Designing a nanobody against Naegleria anti-silencing function protein 1

The surface this nanobody covers on Naegleria anti-silencing function protein 1 is mostly beta strand, with hydrophobic side chains lying among polar and charged ones. The effects described here, like the structures, come from computation and may not reflect real binding.

The target: MVNKVKIANVQIKNNPSPFTENIVMDVAVDCIEQINADLELEVVYVGNSENPQGDQVLDSVCVGPVKVGTNKFTLTAPPPNIEKIAAADLLDCTVLLLKVSYKNQLFTQVGYFVSNYYADPQLQENPPAQPVVDKLMRNLNDTPRVTTFSIDWD

The starting nanobody: EVQLVESGGGLVQAGGSLRLSCAASGFTLREHDVYWYRQAPGKEREWVAAIYIFAPTRYADSVKGRFTISRDNSKNTVYLQMNSLKPEDTAVYYCNVPPNSLNEDEPDYWGQGTQVTVSS

Modelled complex:
């Protein structure tokens, strides 16, 4: 079964950026066939993939009505709460997910590997045990991965 | 050059087990979703299992509870552990790395397949 909606494009604005800045995403979806409910979008920050209880839902919105053809919108999510990310995980491999659901059924998600780093060479070479958040930068990789699932549409 | 190579197929009695391997060269499987498909003689290719980067594993209903997909990133290999095999599981098994729809340059990769034959 072909999904009635697919993500056509996601552009991350001002990337890289300071860790404390909002994450701004311009999203385009293609709607192939008329649907009768809103799309449900979540922006989720994954500090450690082996500990999903630590995941942070940064934003949750409904988008609609969705028309057949291309639909564009901007998502703005606050940065994750750094205190809920273990210091060892923060500078390792973290993830940002854009999850898209229809009638509580996840049908696609876009995942970014996220590198958090210090532009200051002294901090980068010897990262402090307590993060210096005001000096921390965030980069979402430029090759996101899209996963698609078949769901029951209308 | 990018390649996917399946191995581990063979002849096994019903109720037996096999472990299939899908080894990649030329790219890192850790960064990709990986699928297993199978095709029996005279039938359409059907999806069997998936291991995702950012989602829990999924299985076709016909294999749930009997098959387990896993990944060993140190060996750049994905496995399909097949237990409690039935004659209906007889097929050529393929691993697949689909293109990323947001990255137009990624091709669809398929292995050559490995034959699994389950005798009664």
């Amino acid at each position: 079964m072909v999904n009635k909606v697919k993500i056509a494009n996601v552009q991350i604005k001002n990337n890289p950026s300071p860790f404390t800045e909002n994450i701004v995403m311009d999203v385009a979806v293609d709607c192939i066939e008329q649907i009768n409910a809103d799309l449900e979008l979540e922006v989720v920050y994954v500090g450690n993939s082996e500990n999903p209880q630590g995941d942070q839902v940064l934003d949750s919105v409904c988008v609609g009505p969705v028309k057949v053809g291309t639909n564009k919108f901007t998502l703005t999510a606050p940065p994750p709460n750094i205190e809920k990310i273990a210091a060892a995980d923060l500078l390792d491999c973290t993830v940002l997910l854009l999850k898209v659901s229809y009638k509580n059924q996840l049908f696609t998600q876009v995942g970014y590997f996220v590198s958090n780093y210090y532009a200051d060479p002294q901090l980068q070479e010897n990262p402090p045990a307590q993060p210096v958040v005001d000096k921390l930068m965030r980069n979402l990789n430029d090759t996101p991965r899209v996963t698609t699932f078949s769901i029951d549409w209308d | 050059e990018v390649q996917l190579v399946e191995s581990g197929g063979g002849l096994v009695q019903a109720g037996g087990s096999l472990r299939l391997s899908c080894a990649a060269s030329g790219f890192t499987l850790r960064e990709h979703d990986v699928y297993w498909y199978r095709q029996a003689p005279g039938k359409e290719r059907e999806w069997v299992a998936a291991i995702y980067i950012f989602a829990p594993t999924r299985y076709a209903d016909s294999v749930k509870g009997r098959f387990t997909i896993s990944r060993d990133n140190s060996k750049n290999t994905v496995y399909l552990q097949m237990n409690s095999l039935k004659p209906e599981d007889t097929a050529v098994y393929y691993c697949n790395v689909p293109p990323n729809s947001l990255n137009e340059d990624e091709p669809d990769y398929w292995g050559q397949g490995t034959q699994v034959t389950v005798s009664s």

Numbering runs sequentially along each chain, without an antibody scheme. Residues are the nanobody's unless marked as the target's, and each candidate is built on, and compared with, the best design so far.

Asp33 in CDR1 hydrogen-bonds to target Thr147, Tyr35 grazes target Thr148, and Tyr52 in CDR2 rests on target Thr147 and Phe149. Is predicted binding up, down or flat after p.Asp33Thr, p.Tyr35Phe and p.Tyr52Gly? Far down, with no reliable placement of the nanobody. Removing both a carboxylate and a ring may leave that strand poorly held.

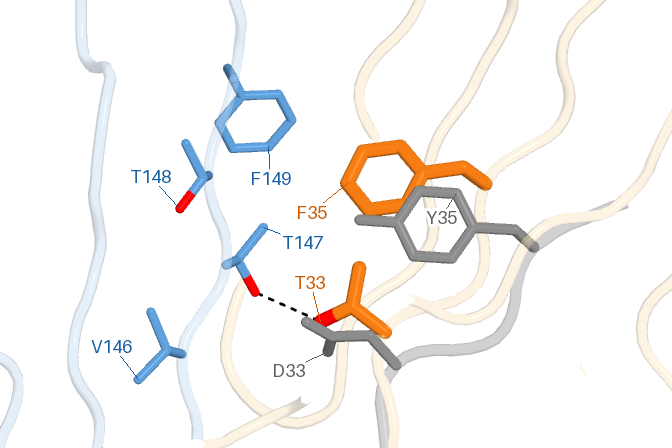
Mutations p.Asp33Thr and p.Tyr35Phe near target Thr147 and Thr148, with old side chains gray, new ones orange and target residues blue. The close-ups each come from a single predicted structure, whose polar contacts are dashed; the text counts only contacts that most of the models share.

Glu31 makes a backbone hydrogen bond with target Arg145, Arg58 lies against target Phe149, and Asn103 in CDR3 has no steady partner. How do p.Glu31Tyr, p.Arg58Lys and p.Asn103Asp affect the predicted favourability of binding? It rises, and all three are kept. Tyr31 settles against target Phe113 and Arg145, while Lys58 only brushes target Phe149 and Asp103 stays free. The added aromatic packing is a plausible cause.

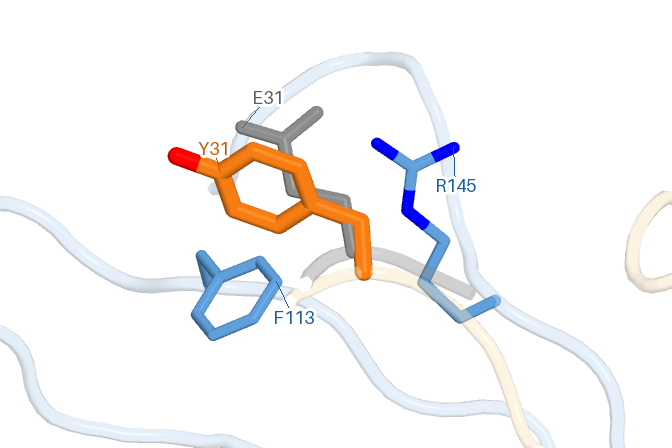
Mutation p.Glu31Tyr beside target Phe113 and Arg145.

Asp33 bonds to and leans on target Thr147, Tyr35 skims target Thr148, and Ala55 skims target Gln109 and Phe149. Would a candidate with p.Asp33Glu, p.Tyr35Trp and p.Ala55Gly be preferred? No, its predicted binding is much weaker and its position uncertain. Glutamate keeps the charge, so extra length, tryptophan's bulk or glycine's flexibility may be responsible.

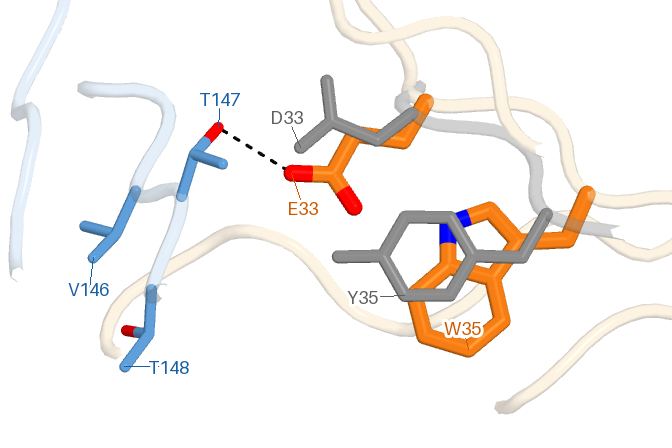
Mutations p.Asp33Glu and p.Tyr35Trp near target Val146, Thr147 and Thr148.

Tyr31 covers target Phe113 and Arg145, and Tyr52 covers target Thr147 and Phe149. Phe54 nestles among target Val95, Leu97, Gly111, Phe113 and Arg145, with a backbone hydrogen bond to target Gln109. Where does predicted binding go after p.Tyr31Trp, p.Tyr52His and p.Phe54Tyr? Sharply down, leaving no trustworthy arrangement. Aromaticity alone seems insufficient, and a hydroxyl at 54 could be costly in such greasy surroundings.

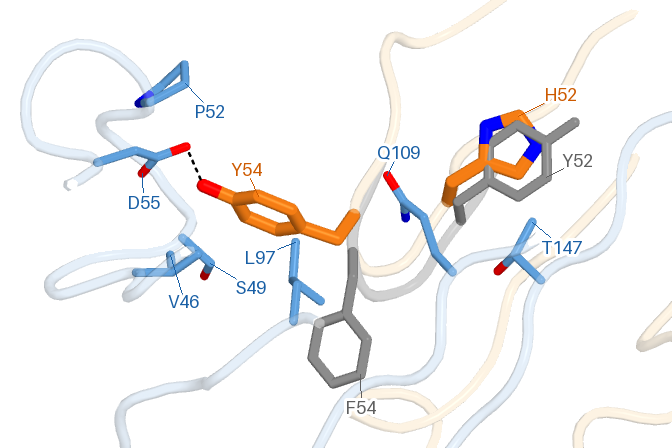
Mutations p.Phe54Tyr and p.Tyr52His, with target residues including Leu97, Gln109 and Thr147.

In CDR3, Pro99 lightly touches target Val146, and Ser101 brushes target Pro144 and Val146. What do p.Pro99Ala and p.Ser101Pro do to computed binding? It improves, and both carry forward. Ala99 has no lasting contact, but Pro101 sits against target Val146. Asp103 reaches target Thr143, Glu106 regains a salt bridge to target Arg145, and Asn100 shifts its hydrogen bonding from the backbone of target Val146 to that of Pro144. Glu104 loses a salt bridge to target Lys6. Moving the proline probably resets the loop's shape.

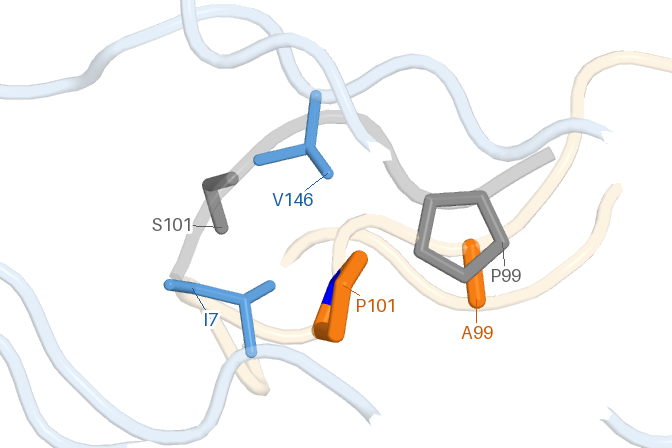
Mutations p.Ser101Pro and p.Pro99Ala near target Ile7 and Val146, with the old nanobody laid onto the new pose.

Tyr31 now rests on target Phe113, Pro101 on target Val146, and Leu102 across target Ile7, Ala8, Asn9, Val110 and Val146. Would p.Tyr31Arg, p.Pro101Arg and p.Leu102Ile make a better partner? No, the best design so far is predicted to bind far better. Arg31 still reaches target Phe113 and Ile102 meets target Ala8, Val10 and Val146, but Arg101 makes only glancing contact. His32 and Phe54 lose their hold on target Arg145, which the added positive charges may repel.

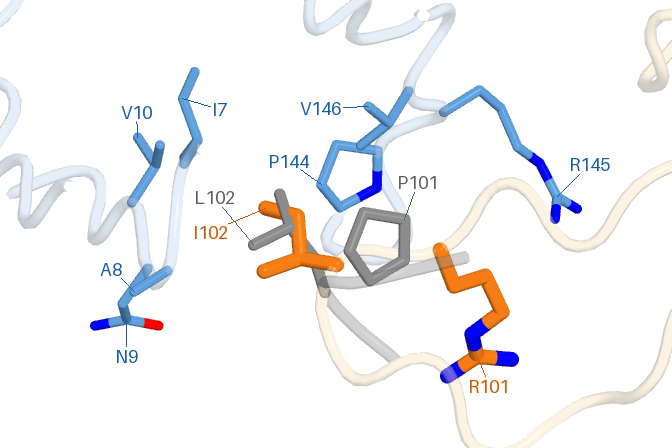
Mutations p.Leu102Ile and p.Pro101Arg near target Ala8, Val10, Arg145 and Val146.

Thr28 has no regular partner, while Tyr31 and Pro101 lean on target Phe113 and Val146 respectively. Is modelled binding up, down or flat after p.Thr28Lys, p.Tyr31Asn and p.Pro101Ala? Down. Lys28 finds nothing, Asn31 trades ring packing for a backbone hydrogen bond to target Arg145, and Ala101 only skims the surface. Lost hydrophobic contact is the likely cost.

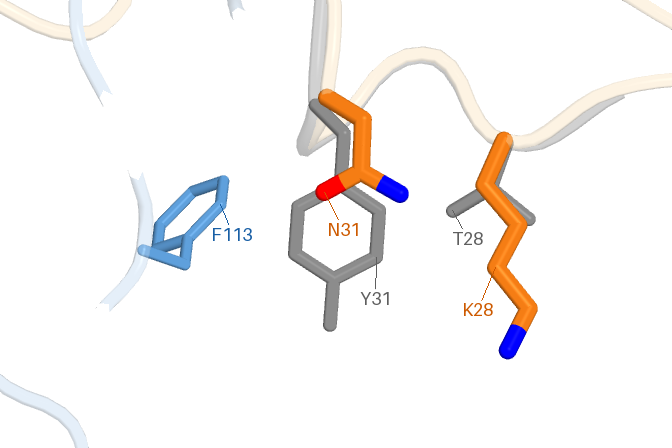
Mutations p.Tyr31Asn and p.Thr28Lys, shown with target Phe113.

With Tyr31 against target Phe113 and Asp33 bonded to target Thr147, how do p.Tyr31Met and p.Asp33Thr affect predicted favourability? It falls steeply. Met31 preserves the packing, but Thr33 scarcely reaches target Thr147. The missing hydrogen bond and charge are suspects, though methionine may contribute.

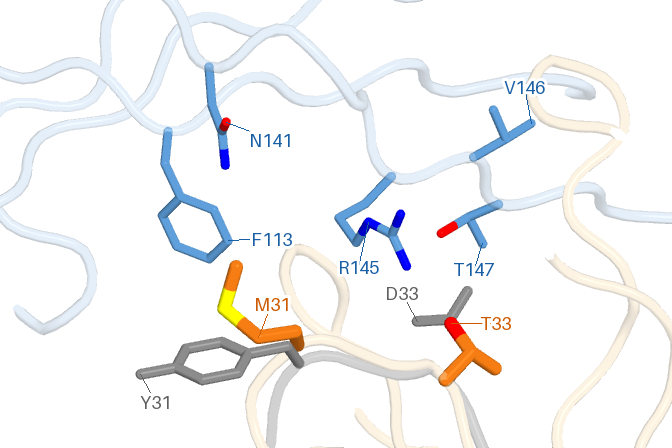
Mutations p.Tyr31Met and p.Asp33Thr near target Phe113, Arg145 and Thr147.

Ile53 presses against target Arg145, and Glu106 forms a salt bridge with it. Would p.Ile53Thr with p.Glu106Asp be preferred? No, much weaker binding is expected. Thr53 merely grazes target Phe113, and Asp106 has no stable partner. Aspartate appears too short for the bridge, and threonine perhaps too polar for its site.

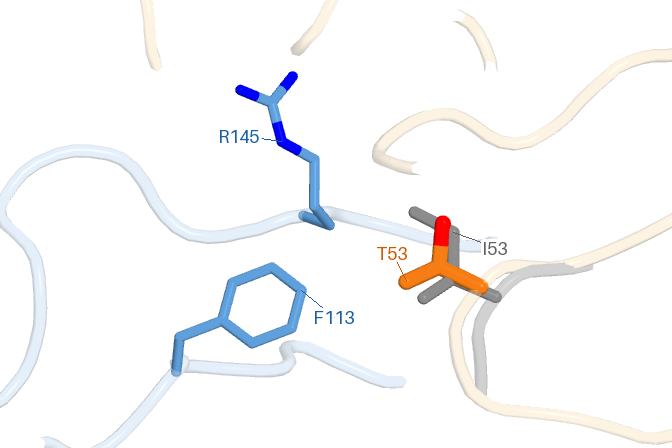
Mutation p.Ile53Thr beside target Phe113 and Arg145.

His32 hydrogen-bonds to target Arg145, Ile53 leans on the same arginine, and Leu102 spans the patch around target Ile7 and Val146. Which way does predicted binding move after p.His32Tyr, p.Ile53Val and p.Leu102Ile? Up, making this the best design so far. Tyr32 and Asp33 lie against target Arg145, Tyr31 adds a backbone hydrogen bond to it, and Val53 touches both it and target Phe113. Ile102 exchanges target Val110 for Pro144. A snugger enclosure of the arginine may explain the gain.

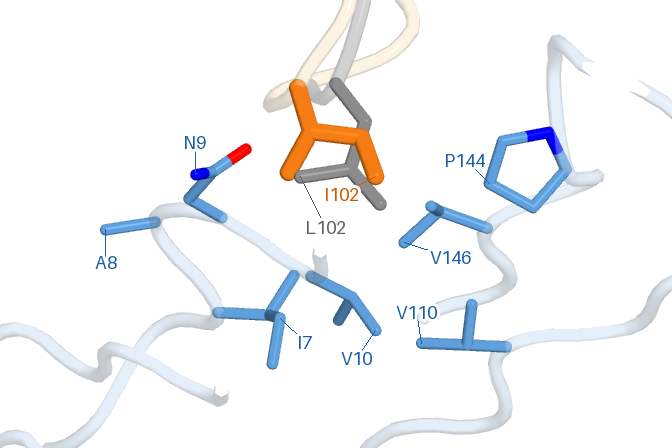
Mutation p.Leu102Ile among target Ile7, Ala8, Asn9, Pro144 and Val146.

Tyr32 rests on target Arg145 and Lys58 on target Phe149. How does computed favourability respond to p.Tyr32Asn and p.Lys58Thr? It drops. Asn32 hydrogen-bonds to the arginine, but Tyr31's bond and Asp33's packing there disappear, and Thr58 falls out of contact. The new bond apparently cannot repay the lost packing.

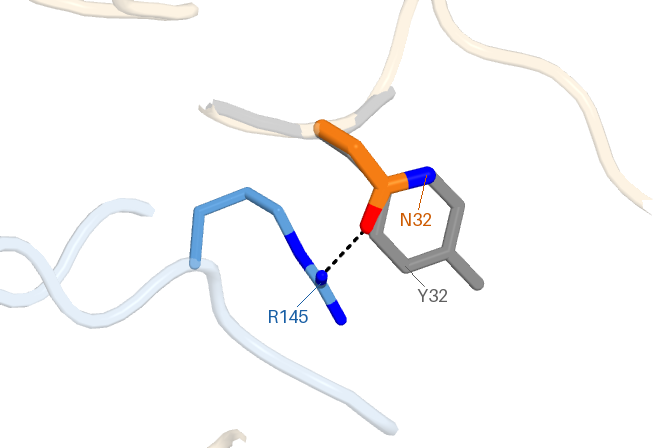
Mutation p.Tyr32Asn beside target Arg145.

Phe54 fills the hydrophobic patch around target Val95 and Leu97, Asn100 bonds to the backbone of target Pro144, and Pro101 meets target Val146. Would p.Phe54Ser, p.Asn100Asp and p.Pro101Val be favoured? No, predicted binding is far poorer, with no dependable pose. Serine probably leaves the patch unfilled, and aspartate cannot donate a hydrogen bond as asparagine does.

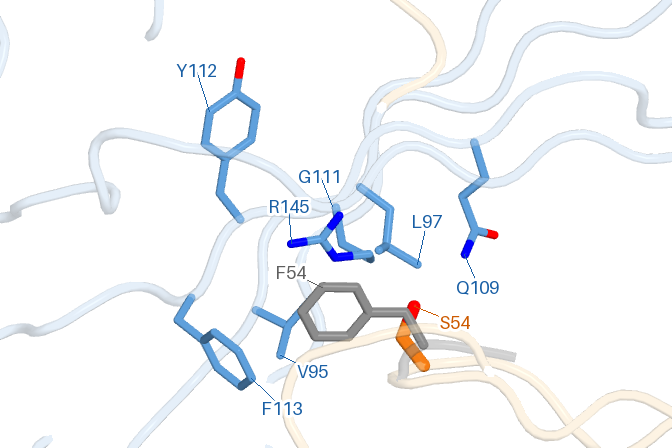
Mutation p.Phe54Ser near target Val95, Leu97 and Phe113, with the variant laid onto the earlier design's pose.

Tyr31 touches target Phe113 and bonds through backbone with target Arg145, the salt-bridge partner of Glu106. Is predicted binding up, down or flat after p.Tyr31Phe and p.Glu106Gln? Far down. Phe31 keeps the tyrosine's contacts, whereas Gln106 disengages and Asp33 stops packing against the arginine. This points to the lost charge, although the hydroxyl goes too.

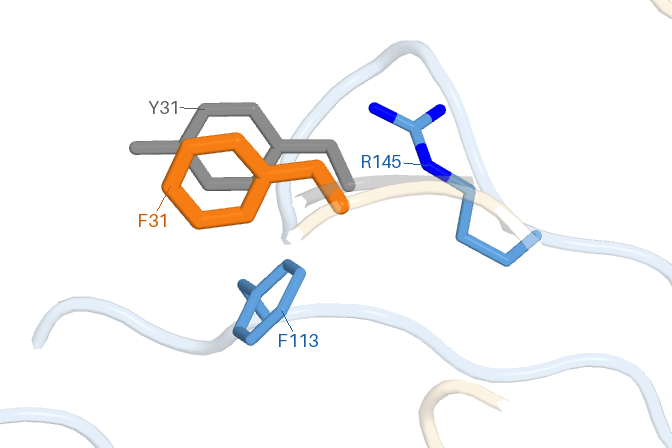
Mutation p.Tyr31Phe beside target Phe113 and Arg145.

Asp33 contacts target Arg145 and Thr147, Asp103 hydrogen-bonds to target Thr143, and Glu106 pairs with target Arg145. What happens to modelled favourability with p.Asp33Tyr, p.Asp103Lys and p.Glu106Lys? It plunges, and the nanobody cannot be placed with confidence. Replacing these acids, two with lysine, probably turns attraction to the arginine into repulsion.

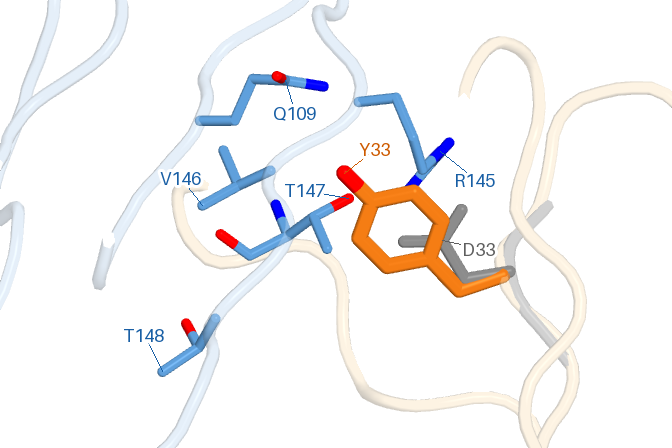
Mutation p.Asp33Tyr near target Arg145 and Thr147, with the variant laid onto the earlier design's pose.

Tyr31 lies on target Phe113, Tyr52 on target Thr147 and Phe149, and Ala55 just reaches target Gln109 and Phe149. Would p.Tyr31Ile, p.Tyr52Asp and p.Ala55Pro be preferred? No, predicted binding is much worse and the complex is ill defined. Two rings are gone, and proline may distort the loop carrying Phe54.

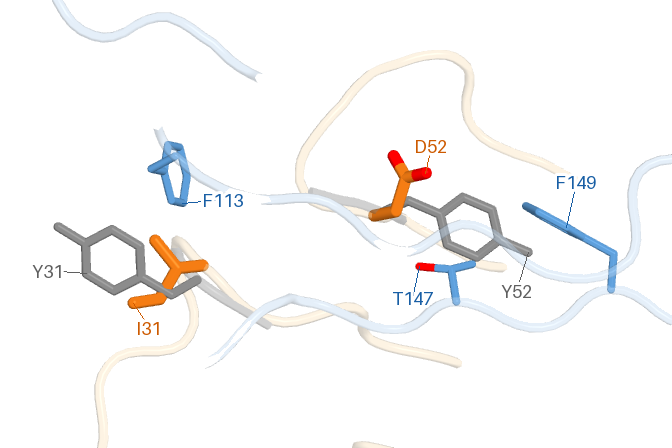
Mutations p.Tyr31Ile and p.Tyr52Asp near target Phe113, Thr147 and Phe149, with the variant laid onto the earlier design's pose.

Val53 sits against target Phe113 and Arg145, Lys58 against target Phe149, and Asp103 bonds to target Thr143. Where does expected binding go after p.Val53Asn, p.Lys58Asp and p.Asp103Ser? Steeply down. Asn53 and Ser103 keep only faint contact, and Asp58 has no steady partner. The damage is plausibly shared among these sites.

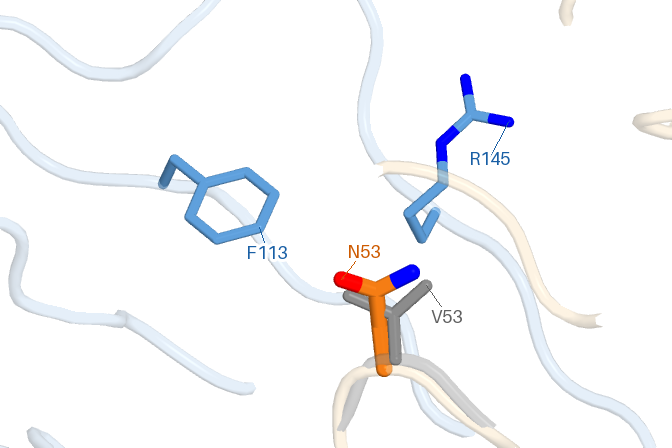
Mutation p.Val53Asn beside target Phe113 and Arg145.

Tyr31 engages target Phe113 and Arg145, and Asp33 engages target Arg145 and Thr147. How do p.Tyr31Asn and p.Asp33Asn affect predicted favourability? It falls a long way, with no convincing pose. Asparagine at 31 appeared earlier in a milder loss, hinting that the charge at 33 matters, although the backgrounds differ.

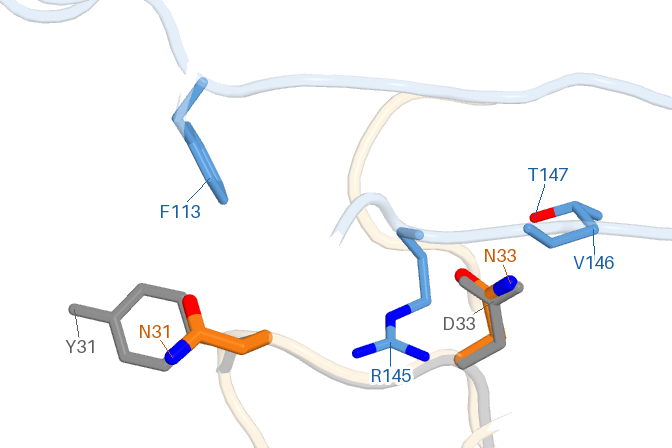
Mutations p.Asp33Asn and p.Tyr31Asn near target Phe113, Arg145 and Thr147, with the variant laid onto the earlier design's pose.

The best design overall carries p.Glu31Tyr, p.His32Tyr, p.Ile53Val, p.Arg58Lys, p.Pro99Ala, p.Ser101Pro, p.Leu102Ile and p.Asn103Asp. It is predicted to bind far better than the start, with a confidently modelled interface.

Its sequence: EVQLVESGGGLVQAGGSLRLSCAASGFTLRYYDVYWYRQAPGKEREWVAAIYVFAPTKYADSVKGRFTISRDNSKNTVYLQMNSLKPEDTAVYYCNVPANPIDEDEPDYWGQGTQVTVSS

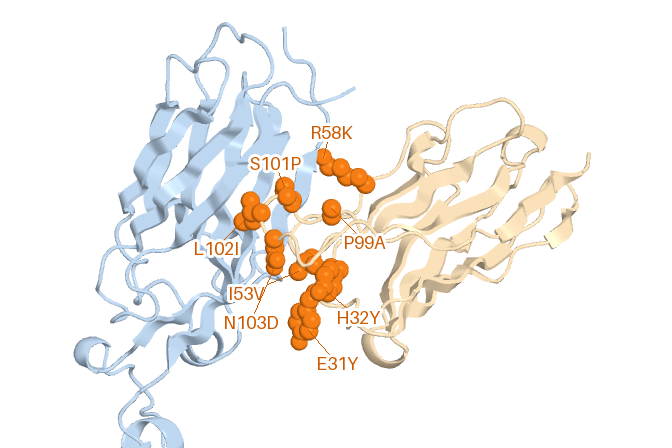
The final complex, with the target pale blue, the nanobody pale orange and side chains that differ from the start as orange spheres.

The predictions favour a binder that surrounds target Arg145 and neighbouring Phe113, with tyrosines at 31 and 32, a compact hydrophobic residue at 53 and glutamate at 106 for the salt bridge. They favour phenylalanine at 54 against target Val95 and Leu97, aspartate at 33 bonding to target Thr147, and Tyr52 and a long side chain at 58 over target Phe149. In CDR3, they favour Asn100 bonding to the backbone of target Pro144, Pro101 and an aliphatic residue at 102 covering target Val146, and Asp103 beside target Thr143.

Because the mutations always come in groups, each preference is an inference. The predictions argue against adding positive charge near target Arg145, shortening or neutralising Glu106, putting polar residues at 53, or replacing Asp33, Tyr52 or Phe54, even with close relatives.